# Pairing a minibinder with an acidic strand of acylphosphatase

This site on a bacterial acylphosphatase poses a mixed chemical problem. An exposed β-strand offers backbone hydrogen bonds, but its side chains mix small hydrophobic groups with glutamates, and a neighbouring helix adds more charge. A binder has to pair with the strand while accommodating both kinds of surface.

Target sequence: MARICLHAYVGGRVQGVGFRQSTRDEAERLGLDGWVRNLEDGRVEVLWEGEEEQVKALQRWLERGPRRARVAGVEVEALPLQGIAGFIVRR

Starting minibinder, 73 residues: DRRFRYDLTIKPSRPDGDETVYVPTVVVTEFAPGRPPVEVLNFRAYAADYAEAERLGRGWLARARARVARRLQ

Here is the predicted structure of the unmutated complex.
Amino acid sequence: MARICLHAYVGGRVQGVGFRQSTRDEAERLGLDGWVRNLEDGRVEVLWEGEEEQVKALQRWLERGPRRARVAGVEVEALPLQGIAGFIVRR
Amino acid sequence: DRRFRYDLTIKPSRPDGDETVYVPTVVVTEFAPGRPPVEVLNFRAYAADYAEAERLGRGWLARARARVARRLQ
């Protein structure tokens, strides 16, 4: 049971479309910890950690996002585990 | 002892069924003795044409090499 942490920047039409709330909902469904926030440049930033299979599932979900989103690109980096409890929307 | 593999692929896609776009993807995989391979970077986007996809991919490769150099510190 490998726990891993990923960090991503999601670009495209991704703000004002329910992306942060949908990401939190999906992360909670998958049992993942982390956070999501909007960036001033229009991107969404996500950090998530948990069981490898579930972490990779959220990675795949981020490529589409919620129905109103138009994801144009995703940049992902592996990080050390952060030790976050729960999944929150950050400022 | 740690080794990194850089993979750039560019694939055509029709995400809305109409126009063809190109999807550059750069993946960097870390190999270390006694551990399974780990995908440390994965950059992906839609580009309007092949030339743009190639430019994005080359830029990502340069960023990836710099990032890996820092990880080896």

Every structure and effect on binding described here is computed rather than measured.

Initially, Val40, Asn42, Arg44 and Tyr46 on binder strand 3 pair through their backbones with target Ala78, Val76, Val74 and Ala72, respectively. Binder Leu41 and Phe43 rest against target Glu77 and Glu75. From binder helix 1, Arg63 forms a salt bridge with target Glu75, while Arg67 and Arg71 engage target Glu77. Each round makes swaps in the parent, the best design so far, and is judged against it.

## Round 1: L41K/R63P

L41K/R63P is predicted to be strongly deleterious. In the parent, Leu41 lies against target Glu77 and Arg63 pairs with target Glu75; the variant has no reliable bound model. Proline removes a charge and may distort helix 1, but its effect cannot be separated from the lysine's.

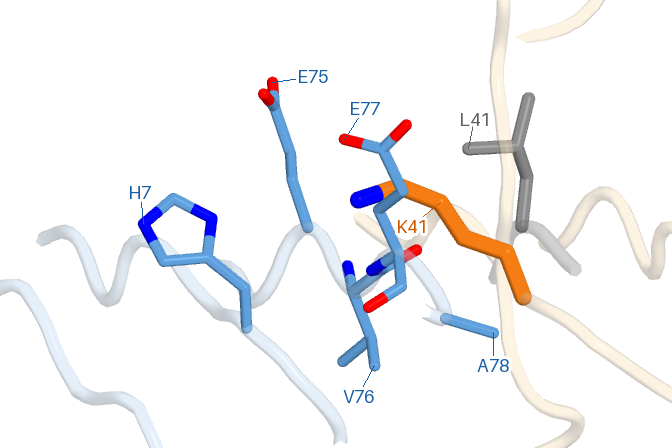
L41K is overlaid on the parent's pose near target Glu75 and Glu77, with the old side chain gray, the new one orange and target residues blue. Throughout, dashed lines are the polar contacts of just the one model drawn; the text goes by what most predictions agree on, which may be fewer bonds.

## Round 2: R44M

R44M is predicted to be highly deleterious. Methionine cannot make the salt bridge from binder Arg44 to Glu63 on the target helix. That loss may matter in this parent, though the variant's placement is too uncertain to tell.

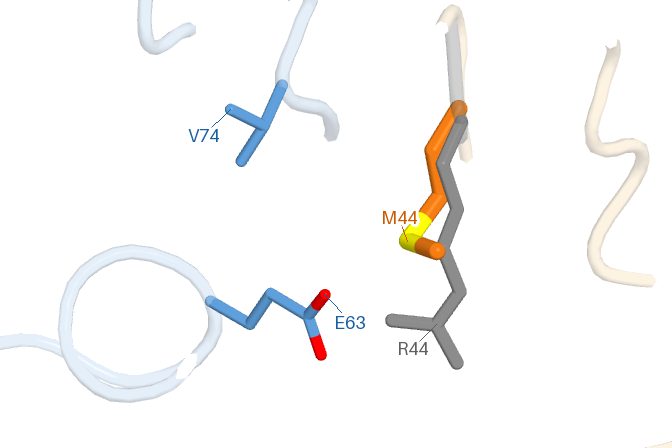
R44M is superimposed on the parent's pose beside target Glu63 and Val74.

## Round 3: R44I

For R44I, a large deleterious effect is predicted. Isoleucine generally suits a strand, but it too gives up the charge pairing with target Glu63, and no convincing complex emerges.

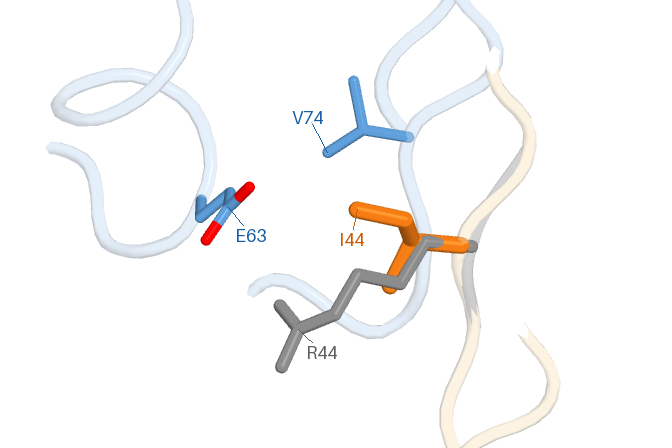
R44I is placed on the parent's pose with target Glu63 and Val74.

## Round 4: R71L

R71L is predicted to be severely deleterious. Binder Arg71 reaches both the carboxylate of target Glu77 and the backbone of target Ala78. A leucine side chain can make neither polar contact, which may be why this variant lacks a dependable pose.

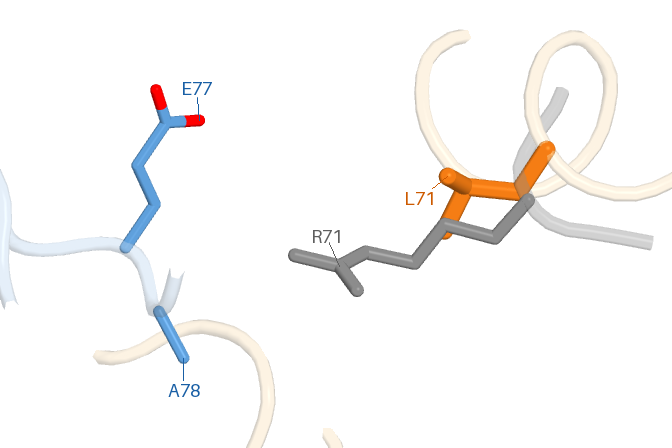
R71L is shown with target Glu77 and Ala78.

## Round 5: F43L/A45V

Together, F43L/A45V are predicted to be strongly deleterious. On binder strand 3, Phe43 leans on target Glu75, while Ala45 only grazes target Ala72 and Gly73. One side chain shrinks as the other grows, and with no trustworthy complex to inspect, neither can be singled out.

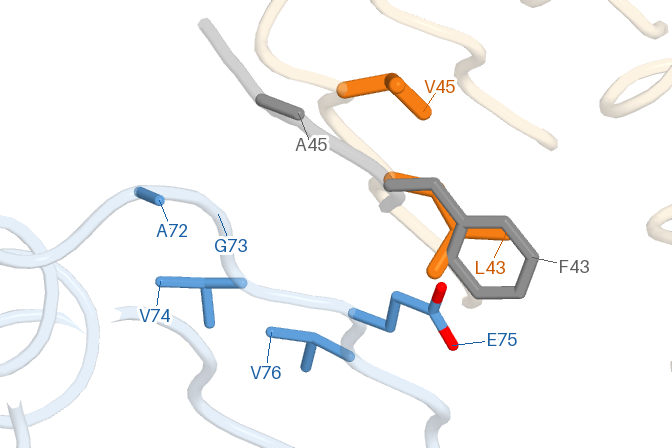
F43L/A45V is overlaid on the parent's pose along target Ala72 to Val76.

## Round 6: A45Y

The prediction for A45Y is sharply deleterious. A large ring replaces a methyl group at the fringe of target Ala72 and Gly73, and the binder can no longer be placed with confidence. Crowding of the paired strands is a plausible cause.

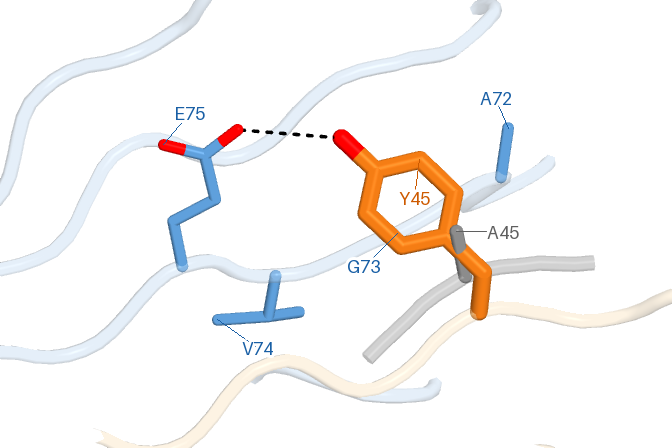
A45Y appears beside target Ala72, Gly73, Val74 and Glu75.

## Round 7: F43I

F43I is predicted to be highly deleterious. Ile43 still contacts target Glu75, as the ring did. Binder Arg67 gains a salt bridge to that glutamate, while binder Arg71 loses its hydrogen bond to target Ala78. These shifts hardly explain so large a penalty; perhaps the flat ring fits better than a branched chain.

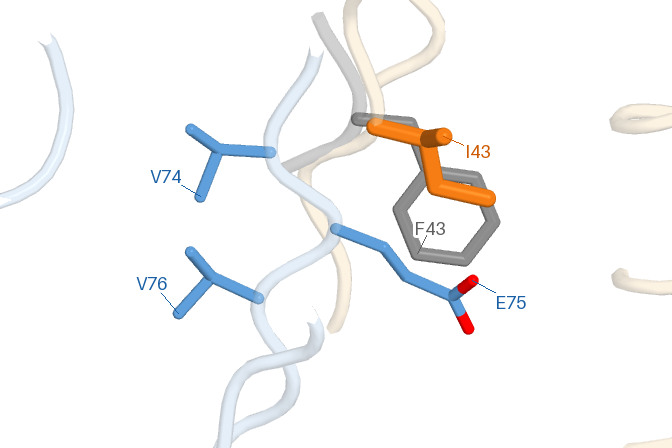
F43I is drawn against target Val74, Glu75 and Val76.

## Round 8: N42T

N42T is predicted to be beneficial, and the variant becomes the parent. Thr42 keeps the backbone hydrogen bond to target Val76. Elsewhere, binder Arg67 loses its packing against target Glu77, and binder Arg71 its bond to target Ala78, so the contacts do not explain the gain. Threonine's preference for strands may contribute.

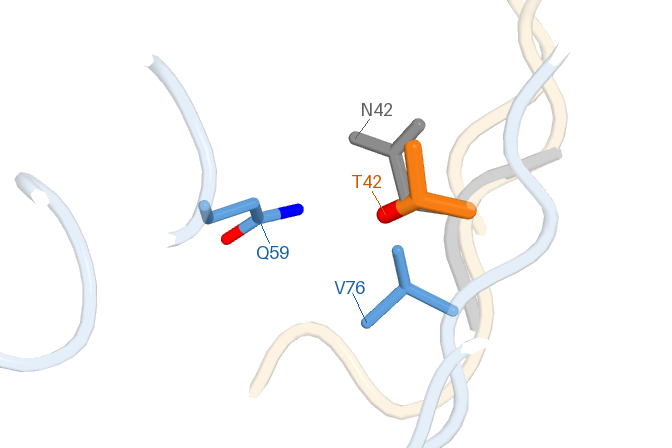
N42T is shown near target Gln59 and Val76.

## Round 9: T42N/W60L

T42N/W60L is predicted to be beneficial and is carried forward. The restored Asn42 still pairs with target Val76. On binder helix 1, Trp60 has no persistent target contact, and its replacement just brushes target Glu75. Binder Asp16 gains a salt bridge with target Arg64, and binder Tyr46 and Arg67 gain packing against target Gly73 and Glu77, respectively.

This new parent differs from the start only by W60L, so the leucine accounts for its advantage over the start. It probably acts indirectly, perhaps by altering how the binder's helix and sheet settle together.

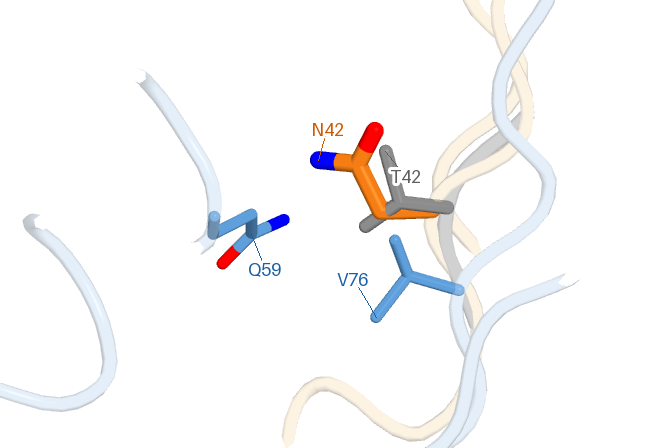
T42N appears with target Gln59 and Val76.

## Round 10: R44M

R44M is predicted to be beneficial in this parent and is kept. Met44 loses the salt bridge to target Glu63 but still lies against that residue, retains the backbone bond to target Val74, and adds packing with target Gly73 and Val74. Binder Pro15 now meets target Arg64, and binder Tyr46 trades its contact with target Gly73 for a hydrogen bond to the target Glu63 backbone.

The same swap is strongly deleterious in the round 2 prediction, where the only difference is Trp60. Leu60 may permit a fit in which flexible, nonpolar packing outweighs the lost charge.

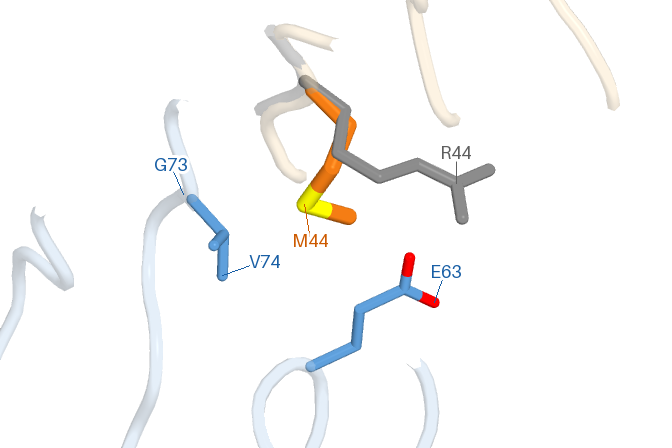
R44M is drawn among target Glu63, Gly73 and Val74.

## Round 11: R71Y

R71Y is predicted to be neutral, so the parent stands. Arginine's salt bridge to target Glu77 and bond to target Ala78 give way to a tyrosine that hydrogen-bonds to Glu77 and rests against it. Binder Arg67 stops packing there, and the changes seem to balance.

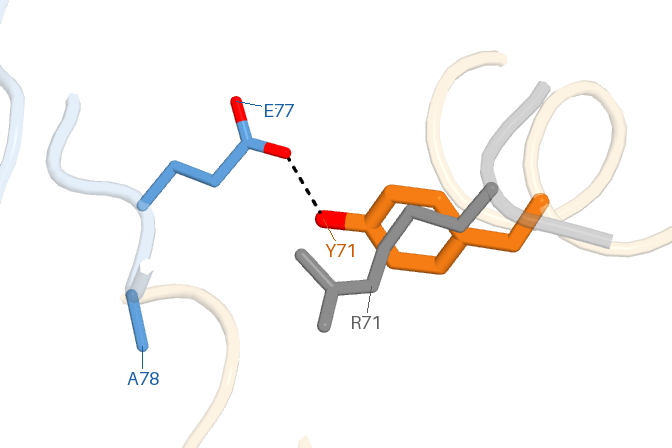
R71Y is shown beside target Glu77 and Ala78.

## Round 12: R71W

With R71W, the predicted effect is neutral and the parent is unchanged. Tryptophan likewise replaces arginine's contacts with a hydrogen bond and ring packing at target Glu77, while binder Arg67 loses its packing. This parent apparently does not need a charge at position 71.

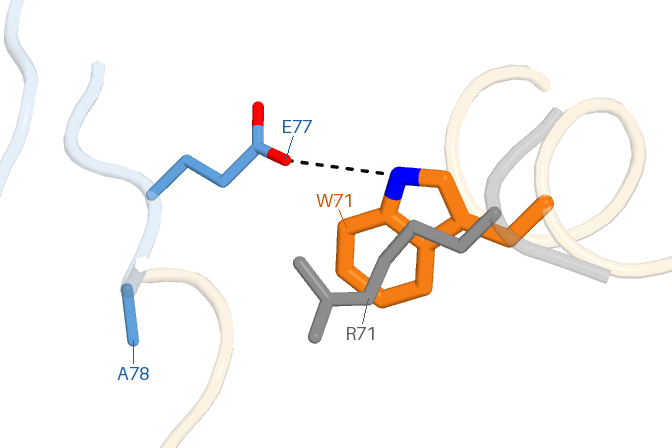
R71W appears next to target Glu77 and Ala78.

## Round 13: L41F/N42F

L41F/N42F is predicted to be severely deleterious. The parent's Leu41 contacts target Glu77 and its Asn42 pairs with target Val76, but the variant yields no credible pose. Added bulk may obstruct strand pairing, and either ring could be responsible.

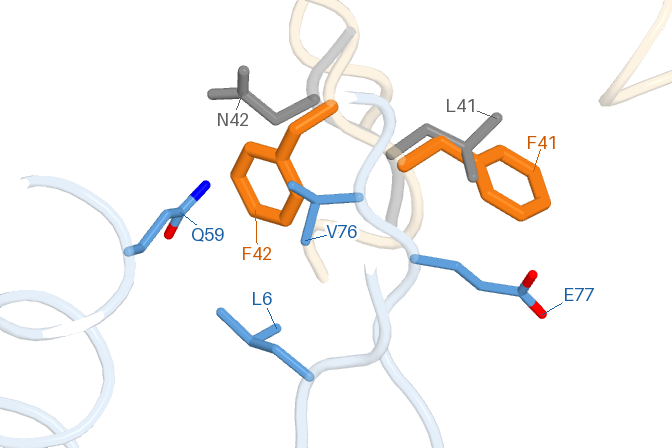
L41F/N42F is drawn with target Leu6, Gln59, Val76 and Glu77.

## Round 14: M44Q/R71K

A large deleterious effect is predicted for M44Q/R71K. Gln44 keeps the contact with target Glu63 and the backbone pairing, but loses methionine's packing against target Gly73 and Val74. Lys71 keeps the salt bridge to target Glu77 without the bond to Ala78. Binder Pro15 and Tyr46 also lose packing against target Arg64 and Val71, respectively. Because binder position 71 tolerates other swaps in this parent, the polar glutamine is the likelier cause, though it is not tested alone.

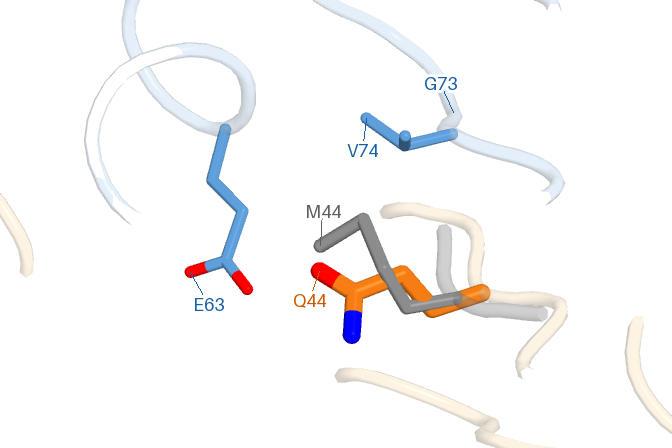
M44Q is shown among target Glu63, Gly73 and Val74.

## Round 15: L60R

L60R is predicted to be strongly deleterious. Binder Leu60 only skims target Glu75, and although arginine could complement that charge, no reliable complex results. The position may be better suited to a modest hydrophobic group packing within the binder.

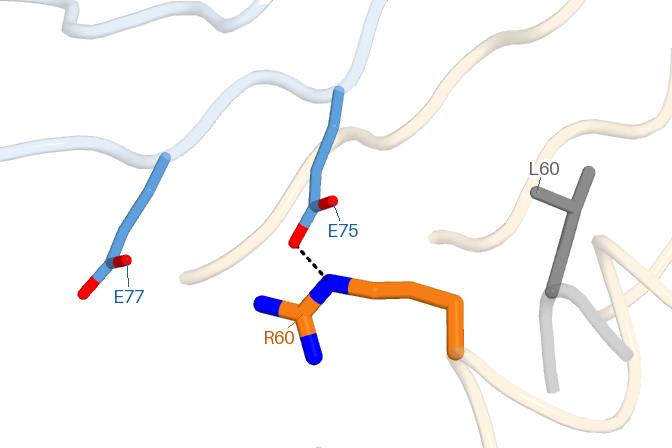
L60R appears near target Glu75 and Glu77.

## Round 16: N42E

N42E is predicted to be highly deleterious. Binder Asn42 pairs with target Val76, whereas the variant's position on the target is unresolved. Unlike asparagine or threonine, glutamate brings a negative charge, which nearby target Glu63 may repel.

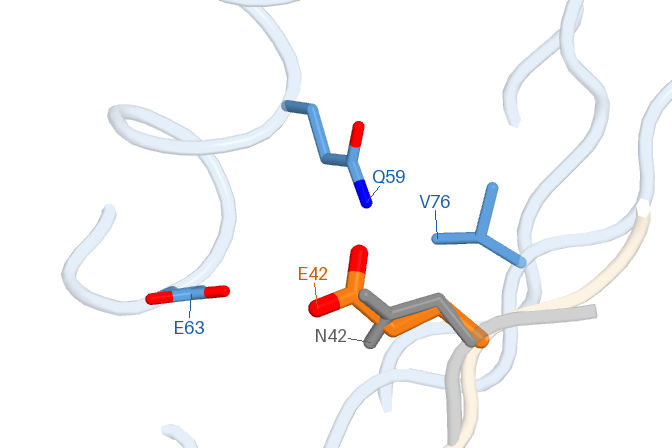
N42E is superimposed on the parent's pose with target Gln59, Glu63 and Val76.

## Round 17: R71I

R71I is predicted to be neutral and is not kept. Ile71 gives up arginine's polar contacts and scarcely reaches target Glu77, while binder Arg67 gains a possibly compensating salt bridge to target Glu75. The contrast with R71L in round 4 may reflect the changed parent, although the side chains also differ.

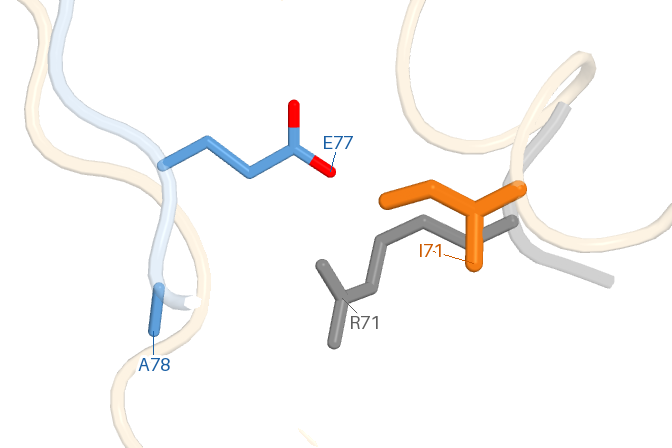
R71I is drawn beside target Glu77 and Ala78.

## The best design and what the target favors

The best design carries R44M/W60L. Its interface is modelled with confidence, and the pair is predicted to be strongly beneficial relative to the start.

Final sequence: DRRFRYDLTIKPSRPDGDETVYVPTVVVTEFAPGRPPVEVLNFMAYAADYAEAERLGRGLLARARARVARRLQ

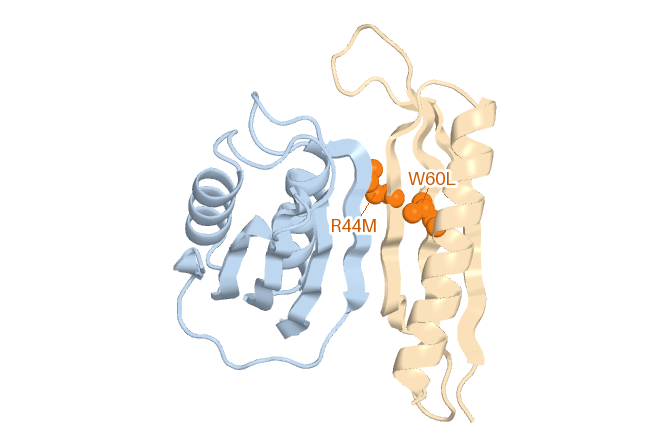
The whole complex shows the target in pale blue and the binder in pale orange, with the R44M/W60L side chains as orange spheres.

The predictions favor a binder strand whose positions 40, 42, 44 and 46 pair with the target backbone from Ala78 to Ala72. Binder Leu41 and an aromatic Phe43 lie against the target strand's glutamates, while binder Arg63, Arg67 and Arg71 supply opposite charge. In the best design, position 71 also accepts tyrosine, tryptophan or isoleucine. Binder Pro15, Asp16 and Tyr46 extend the interface onto the target helix.

Leucine is preferred at binder position 60, and with it in place, flexible, nonpolar methionine at 44. With Trp60, arginine is favored at 44 instead. Position 42 does best with a small, neutral polar residue, and 45 with alanine. The predictions argue against negative charge at 42, bulk at 45, isoleucine at 43 and arginine at 60, and, from paired swaps only, against proline in helix 1, rings at 41 and 42, and glutamine at 44.